# Changing a minibinder against a DUF6076 domain-containing protein

The target was a bacterial DUF6076 domain-containing protein.

Target sequence: GHAPKKCRICGKWFLTTNARHTKYCGGYAPGDKLHRTCRQIGNLKGREQRELADDHPLKQIYEKRLNTINRYVKRGALDSDLAEVMKKLAKDKMLRAVSNVAYAKGAYEKEMEQATLMEEAKMKSR

Starting binder: GGRSVREIVREAYERNKPLADQGLFDAAMDGLERQVDRDTTDNSPELSRLIDEAYEELKARAARQ

Here is the predicted structure of the unmutated complex.
């Protein structure tokens, strides 16, 4: 069956058979000069956010952290379950920093430090 | 200016080598990783290879104790 979802571009409710993955309606976006659909606009914006350049500073910090976490697991210094929590936290912080300049320029780098991230992960795993 | 990634890893290795010479491999590696983490934002394949080389050298030193 179909489930109702609110379009993230135009705000109108629509029905979809794939509610888990569908964020945009298939209708034309109101006022769009290029006559694009909400799906076209939303997919473009999602692609731009997900396709950060490899040398983007916020992404470099995140990738460095992942590589460091993996090295700790490889040598047996970090539990693999805790490492997965750390990776989820790191991803969430990177995505937050992409959309929040004050966080990116402020607390992001400190919160992404190995010891800080590990402590936060331990607290969330209790 | 600044140090190359090779120089940074070498300095971290030398600083932490005494711990490995005492058989404290995990402490030596943690010290190396923390020092490299502090001293560069690099994440190139070259840095990874240099850290892996230092890992094997520290492991070998710790095993001789």
């Amino acid at each position: 069956g179909h489930a109702p979802k609110k379009c993230r571009i135009c705000g109108k409710w629509f029905l979809t058979t794939n509610a888990r993955h569908t964020k945009y309606c298939g209708g034309y976006a109101p006022g769009d000069k290029l006559h694009r659909t909400c799906r076209q606009i939303g997919n473009l914006k999602g692609r731009e956010q997900r396709e950060l350049a490899d040398d983007h500073p916020l992404k470099q910090i995140y990738e460095k952290r992942l590589n460091t976490i993996n090295r700790y697991v490889k040598r047996g210094a970090l539990d693999s379950d805790l490492a997965e929590v750390m990776k989820k936290l790191a991803k969430d912080k990177m995505l937050r920093a992409v959309s929040n300049v004050a966080y990116a320029k402020g607390a992001y780098e400190k919160e992404m430090e190995q010891a800080t991230l590990m402590e936060e992960a331990k607290m969330k795993s209790r | 200016g600044g140090r190359s990634v090779r120089e940074i890893v070498r300095e971290a290795y030398e600083r932490n080598k005494p711990l490995a010479d005492q058989g404290l491999f995990d402490a030596a590696m943690d010290g190396l990783e923390r020092q490299v983490d502090r001293d560069t934002t690099d994440n190139s394949p070259e840095l990874s290879r240099l850290i892996d080389e230092a890992y094997e050298e520290l492991k070998a030193r710790a095993a001789r104790q």

Nothing here was measured: every structure and outcome is a computational prediction.

## Trial 1: p.Arg34Glu/p.Ser48Asp

With p.Arg34Glu/p.Ser48Asp, the modelled interaction got stronger than in the starting design. On the binder's third helix, Ser48 had only grazed target Arg71, whereas Asp48 formed a salt bridge with it and a hydrogen bond to target Asn67. Position 34, on the second helix, had no steady contact before or after. Nearby, binder Asp30 traded a hydrogen bond to target Tyr72 for a salt bridge with target Arg75.

An added acid plausibly suited this arginine-rich patch, though neither change was tested alone. Both were kept.

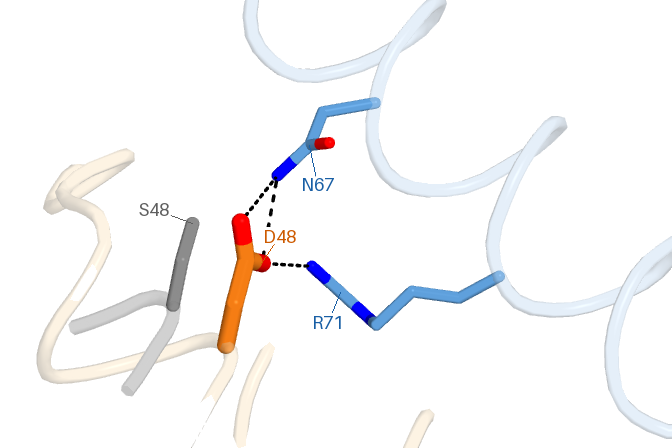
The p.Ser48Asp change beside target Asn67 and Arg71, with the old side chain gray, the new one orange and target residues blue. The close-ups each come from a single predicted structure, whose polar contacts are dashed; some don't hold up in repeat predictions, and the text doesn't count them.

## Trial 2: p.Glu33Ile/p.Asn43Lys/p.Ile51Ser

The changes p.Glu33Ile/p.Asn43Lys/p.Ile51Ser made the modelled interaction much weaker than in the best design so far. Binder Glu33, on the second helix, had paired with target Arg71 and rested against target Tyr72. In the binder's loop, Asn43 had hydrogen-bonded to target Asn67 and the backbone of target Glu63, while third-helix Ile51 had leaned on target Arg71. The variant could not be placed reliably, so any of these contacts may have mattered.

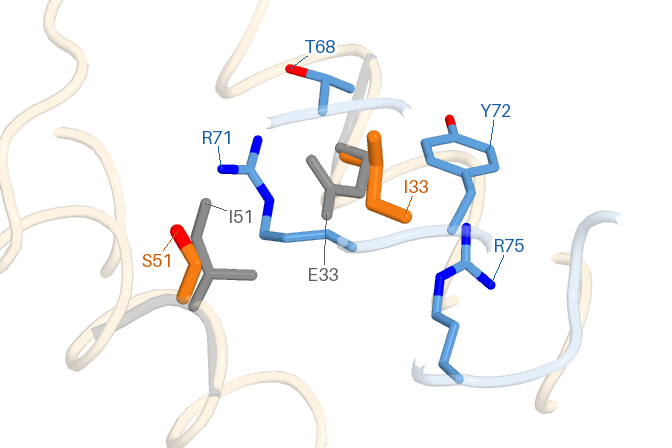
The p.Glu33Ile/p.Ile51Ser changes overlaid on the earlier pose, with target Thr68, Arg71, Tyr72 and Arg75.

## Trial 3: p.Glu33Met/p.Asp48Asn

A far weaker modelled interaction followed p.Glu33Met/p.Asp48Asn. Both binder acids had formed salt bridges with target Arg71, and both replacements were neutral. Losing that charge pairing was a likely cause, although there was no trustworthy pose to inspect.

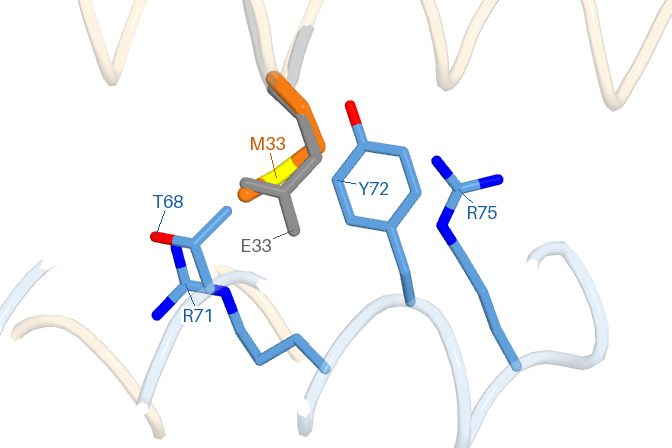
The p.Glu33Met change overlaid on the earlier pose, with target Thr68, Arg71, Tyr72 and Arg75.

## Trial 4: p.Thr41Lys

The single change p.Thr41Lys strengthened the modelled interaction. In the binder's loop, Thr41 had just brushed target Lys64. The longer, positive lysine reached target Glu109 and formed a salt bridge, which probably accounted for the gain. Lys41 was carried forward.

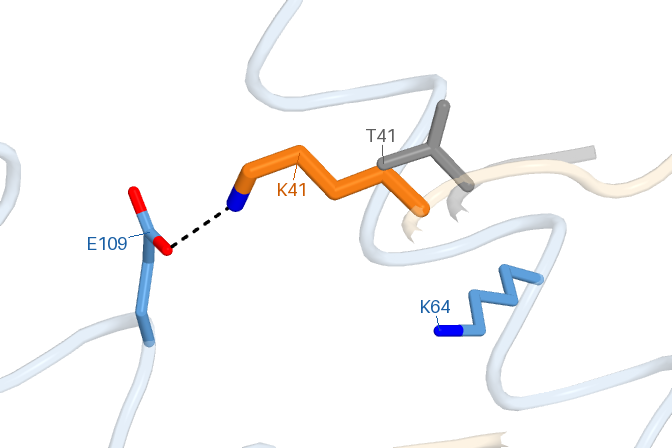
The p.Thr41Lys change with target Lys64 and Glu109.

## Trial 5: p.Tyr55Arg

After p.Tyr55Arg, the modelled interaction was much weaker. Tyr55, on the binder's third helix, had lain against target Arg75. The variant adopted a different pose, with Arg55 against target Asn67. An aromatic ring offers arginine a flat surface to rest on, whereas another positive charge may have repelled it.

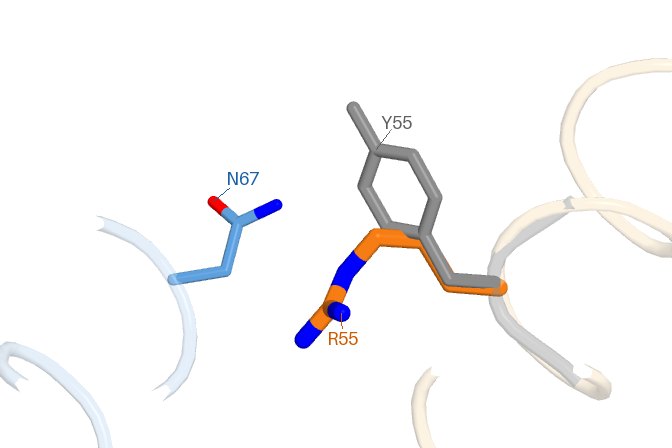
The p.Tyr55Arg change near target Asn67, with the old binder overlaid on the new pose.

## Trial 6: p.Asn16Tyr/p.Phe25Leu/p.Gly31Lys

Together, p.Asn16Tyr/p.Phe25Leu/p.Gly31Lys made the modelled interaction much stronger. None of these positions, on the binder's first and second helices, touched the target steadily before or after. Elsewhere, binder Glu33 took over the salt bridge to target Arg75 from Asp30, which regained its hydrogen bond to target Tyr72. Binder Asp48 settled against target Arg71 but lost its bond to target Asn67.

These exchanges did not clearly explain so large a gain. The binder's own helices may have been stabilized, for example by replacing a flexible glycine. All three changes joined the best design so far.

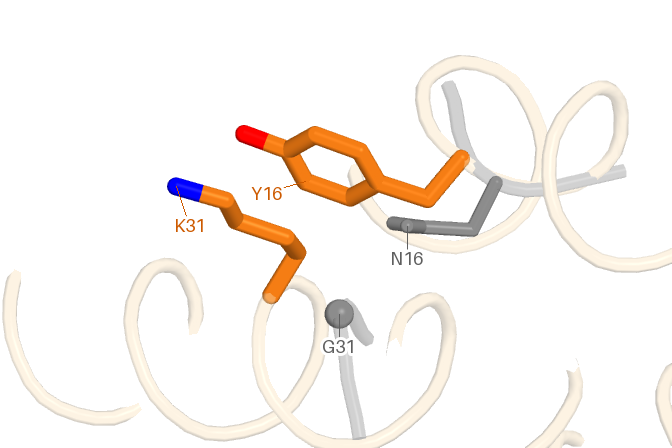
The p.Asn16Tyr/p.Gly31Lys changes, with no target residue near enough to draw.

## Trial 7: p.Glu33Asp

The modelled interaction got weaker with p.Glu33Asp. Binder Asp33 kept the salt bridges to target Arg71 and Arg75 and the contact with target Tyr72, but its neighbours shifted: Asp30, for one, switched from target Tyr72 to Arg75. Glutamate's extra methylene may have allowed the same charge pairs with better geometry, and Glu33 stayed.

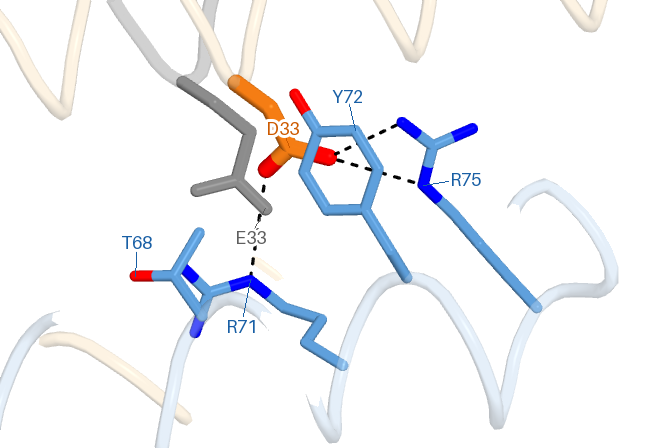
The p.Glu33Asp change among target Thr68, Arg71, Tyr72 and Arg75.

## Trial 8: p.Asp26Glu/p.Asp39Glu

The pair p.Asp26Glu/p.Asp39Glu left the modelled interaction about the same. On the binder's second helix, position 26 lost a faint contact with target Ala77, and position 39 had no steady partner either way. Lengthening these peripheral acids seemed to matter little, and neither change was kept.

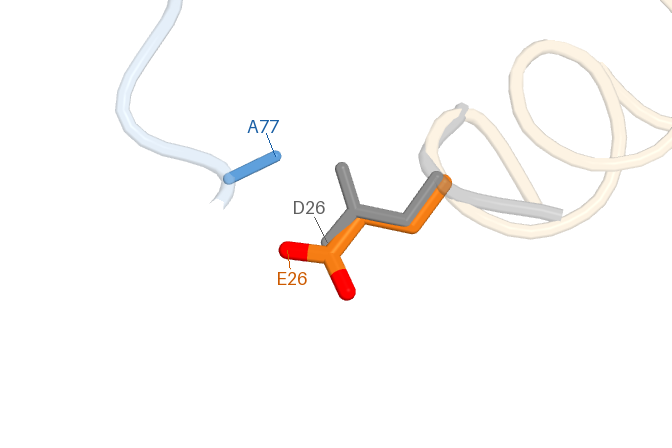
The p.Asp26Glu change near target Ala77.

## Trial 9: p.Asp30Arg/p.Lys31Gly/p.Lys41Thr

With p.Asp30Arg/p.Lys31Gly/p.Lys41Thr, the modelled interaction weakened sharply. Binder Asp30 had hydrogen-bonded to target Tyr72, which Arg30 only skimmed, and the reversed charge probably suited this positive surface poorly. The other changes restored starting residues. Position 31 still had no steady contact, and Lys41, by now without its salt bridge, had merely brushed target Lys64, as Thr41 did. The three effects could not be separated here.

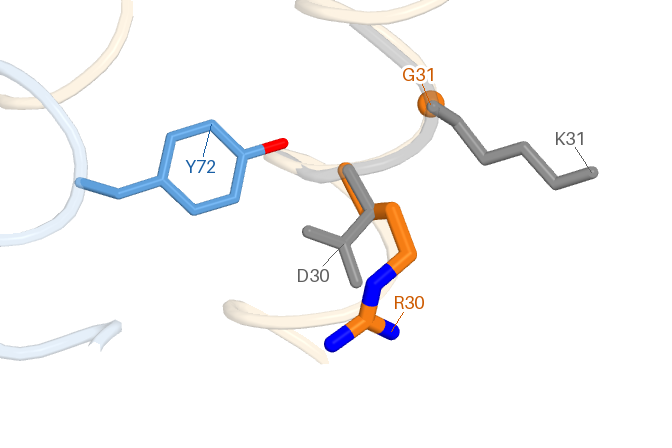
The p.Asp30Arg/p.Lys31Gly changes with target Tyr72.

## Trial 10: p.Asp26Gln/p.Asp37Phe

The modelled interaction was essentially unchanged by p.Asp26Gln/p.Asp37Phe. On the binder's second helix, Asp37 had formed salt bridges with target Lys64 and Arg65. Phe37 instead lay against both and against target Ile61, while binder Glu34 picked up a salt bridge to target Arg65. Gln26 made only glancing contacts. The new packing and charge pair may have offset the losses, but the best design so far stayed as it was.

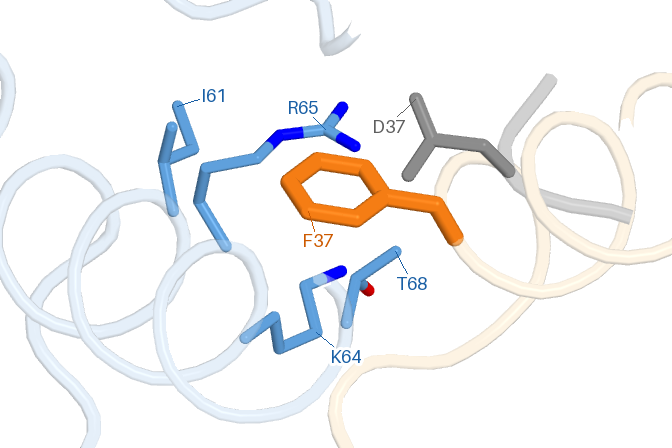
The p.Asp37Phe change with target Ile61, Lys64, Arg65 and Thr68.

## Trial 11: p.Asp30Arg/p.Lys41Thr/p.Gln65Arg

Combining p.Asp30Arg/p.Lys41Thr/p.Gln65Arg gave a much weaker modelled interaction. Binder Arg30 again lost the hydrogen bond to target Tyr72, position 41 still just grazed target Lys64, and the binder's last residue had no steady contact. Lys31 was retained this time, so suspicion fell on the changes shared with trial 9. Chemistry pointed to Arg30, though it was never tested apart from Thr41.

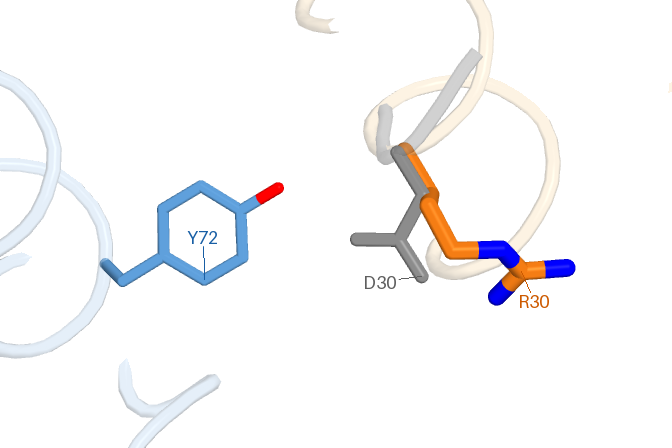
The p.Asp30Arg change beside target Tyr72.

## Trial 12: p.Asn43Ser/p.Ile51Gln

The modelled interaction became far weaker with p.Asn43Ser/p.Ile51Gln. Binder Ser43 still touched target Glu63 and Lys64 and made a backbone hydrogen bond with target Asn67, but lacked asparagine's bond to the Glu63 backbone. Binder Gln51 stayed against target Arg71 and even added a hydrogen bond. Serine may have been too short, or glutamine a poor substitute for a nonpolar surface.

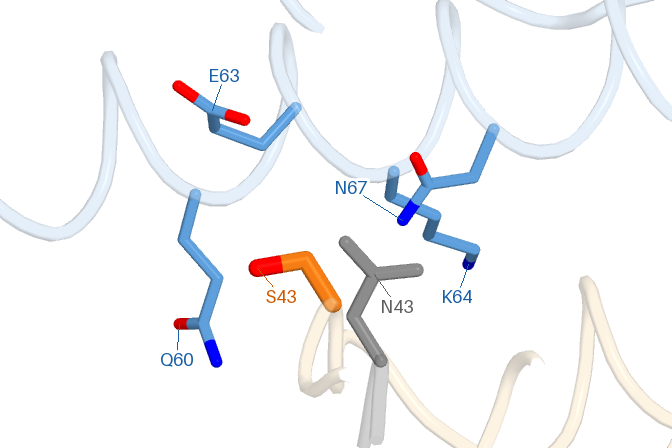
The p.Asn43Ser change with target Gln60, Glu63, Lys64 and Asn67.

## Trial 13: p.Asn43Tyr

On its own, p.Asn43Tyr weakened the modelled interaction. Binder Tyr43 lay across target Glu63, Lys64 and Asn67, and its backbone bonded to that of target Gln60. However, the hydrogen bonds to target Glu63 and Asn67 disappeared, as did binder Glu33's salt bridge to target Arg75. The ring apparently could not replace a compact amide able both to donate and to accept hydrogen bonds.

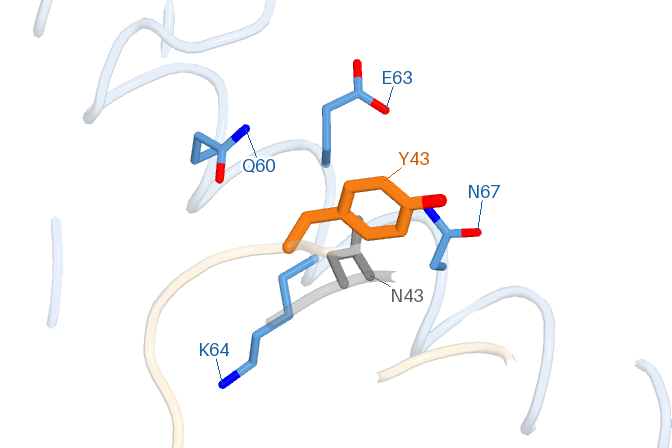
The p.Asn43Tyr change with target Gln60, Glu63, Lys64 and Asn67.

## Trial 14: p.Asp26Tyr

The change p.Asp26Tyr left the modelled interaction much weaker. Binder Asp26 had scarcely reached target Ala77, and Tyr26 scarcely reached target Arg75, so the contacts did not explain the drop. Lost charge alone was an unlikely cause, since neutral Gln26 had been tolerated alongside Phe37.

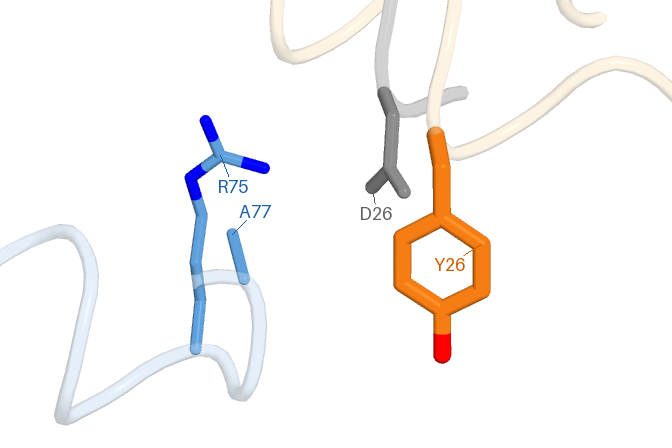
The p.Asp26Tyr change near target Arg75 and Ala77.

## Trial 15: p.Glu33Asp/p.Asp48Asn

With p.Glu33Asp/p.Asp48Asn, the modelled interaction got far weaker. Binder Asp33 again held its salt bridges, but Asn48 offered target Arg71 only a hydrogen bond in place of packing and a salt bridge. Binder Asp52 also lost its salt bridge to target Lys74. Since p.Glu33Asp alone had cost less, the charge at position 48 probably mattered.

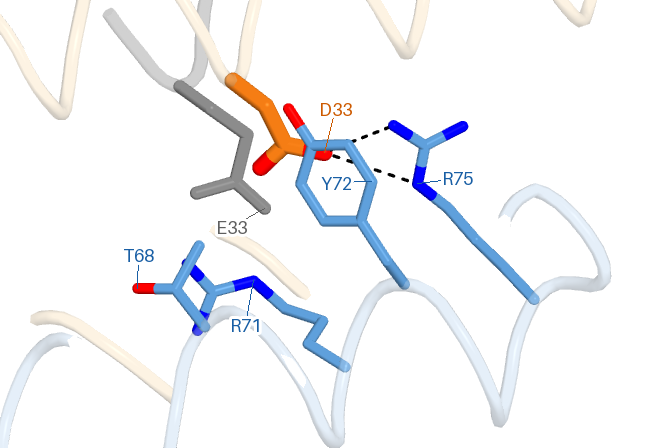
The p.Glu33Asp change with target Thr68, Arg71, Tyr72 and Arg75.

## Trial 16: p.Asp30Asn/p.Asp37Ala/p.Asn43Arg

The changes p.Asp30Asn/p.Asp37Ala/p.Asn43Arg greatly weakened the modelled interaction, and no reliable pose emerged. The binder lost the acids that had engaged target Tyr72, Lys64 and Arg65, and its loop asparagine became a positive residue where target Lys64 had been close by. Poorer charge matching was a plausible cause, with no single change identifiable as responsible.

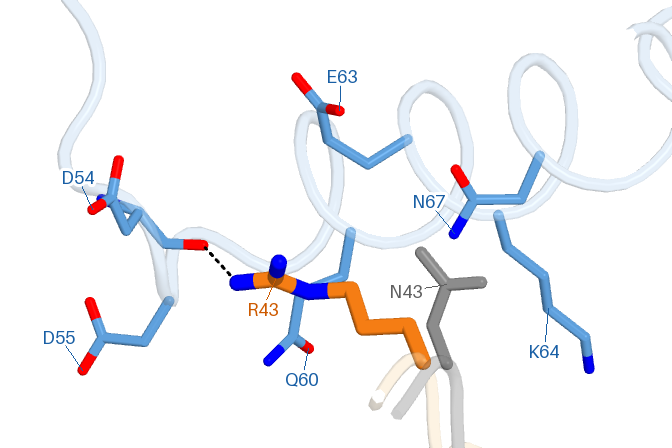
The p.Asn43Arg change with target Asp54, Asp55, Gln60, Glu63, Lys64 and Asn67.

## The final design

The best design overall came from trial 6 and carried p.Asn16Tyr/p.Phe25Leu/p.Gly31Lys/p.Arg34Glu/p.Thr41Lys/p.Ser48Asp. Its interface was confidently predicted, and its modelled interaction was much stronger than at the start.

Final binder: GGRSVREIVREAYERYKPLADQGLLDAAMDKLEEQVDRDTKDNSPELDRLIDEAYEELKARAARQ

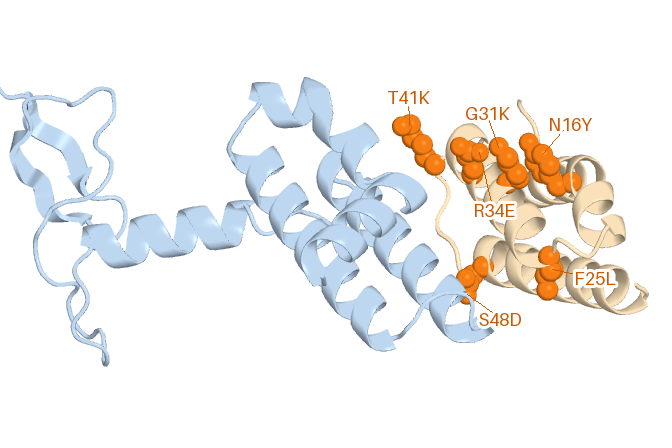
The final complex, with the target pale blue, the binder pale orange and side chains that differ from the start as orange spheres.

## What this target wants from a binder

The predictions favored acids facing the target's positively charged helix. On the binder, that meant a full-length Glu33 for target Arg71 and Arg75, Asp48 for target Arg71, and Asp30 for target Tyr72. Binder Asp52, never varied, paired with target Lys74. Binder Asp37 paired with target Lys64 and Arg65, though phenylalanine was tolerated there in one combination.

Around those charges, the predictions favored a compact amide at binder position 43 for target Glu63 and Asn67, an aromatic Tyr55 against target Arg75 and, less certainly, a nonpolar Ile51 against target Arg71. Binder Met29 and Thr40 also made contact but went untested, and changes away from the interface produced the largest predicted gain.

They disfavored arginine at binder position 55 and probably 30, tyrosine at 26 or 43, a shorter acid at 33, and combinations that neutralized the acids around target Arg71.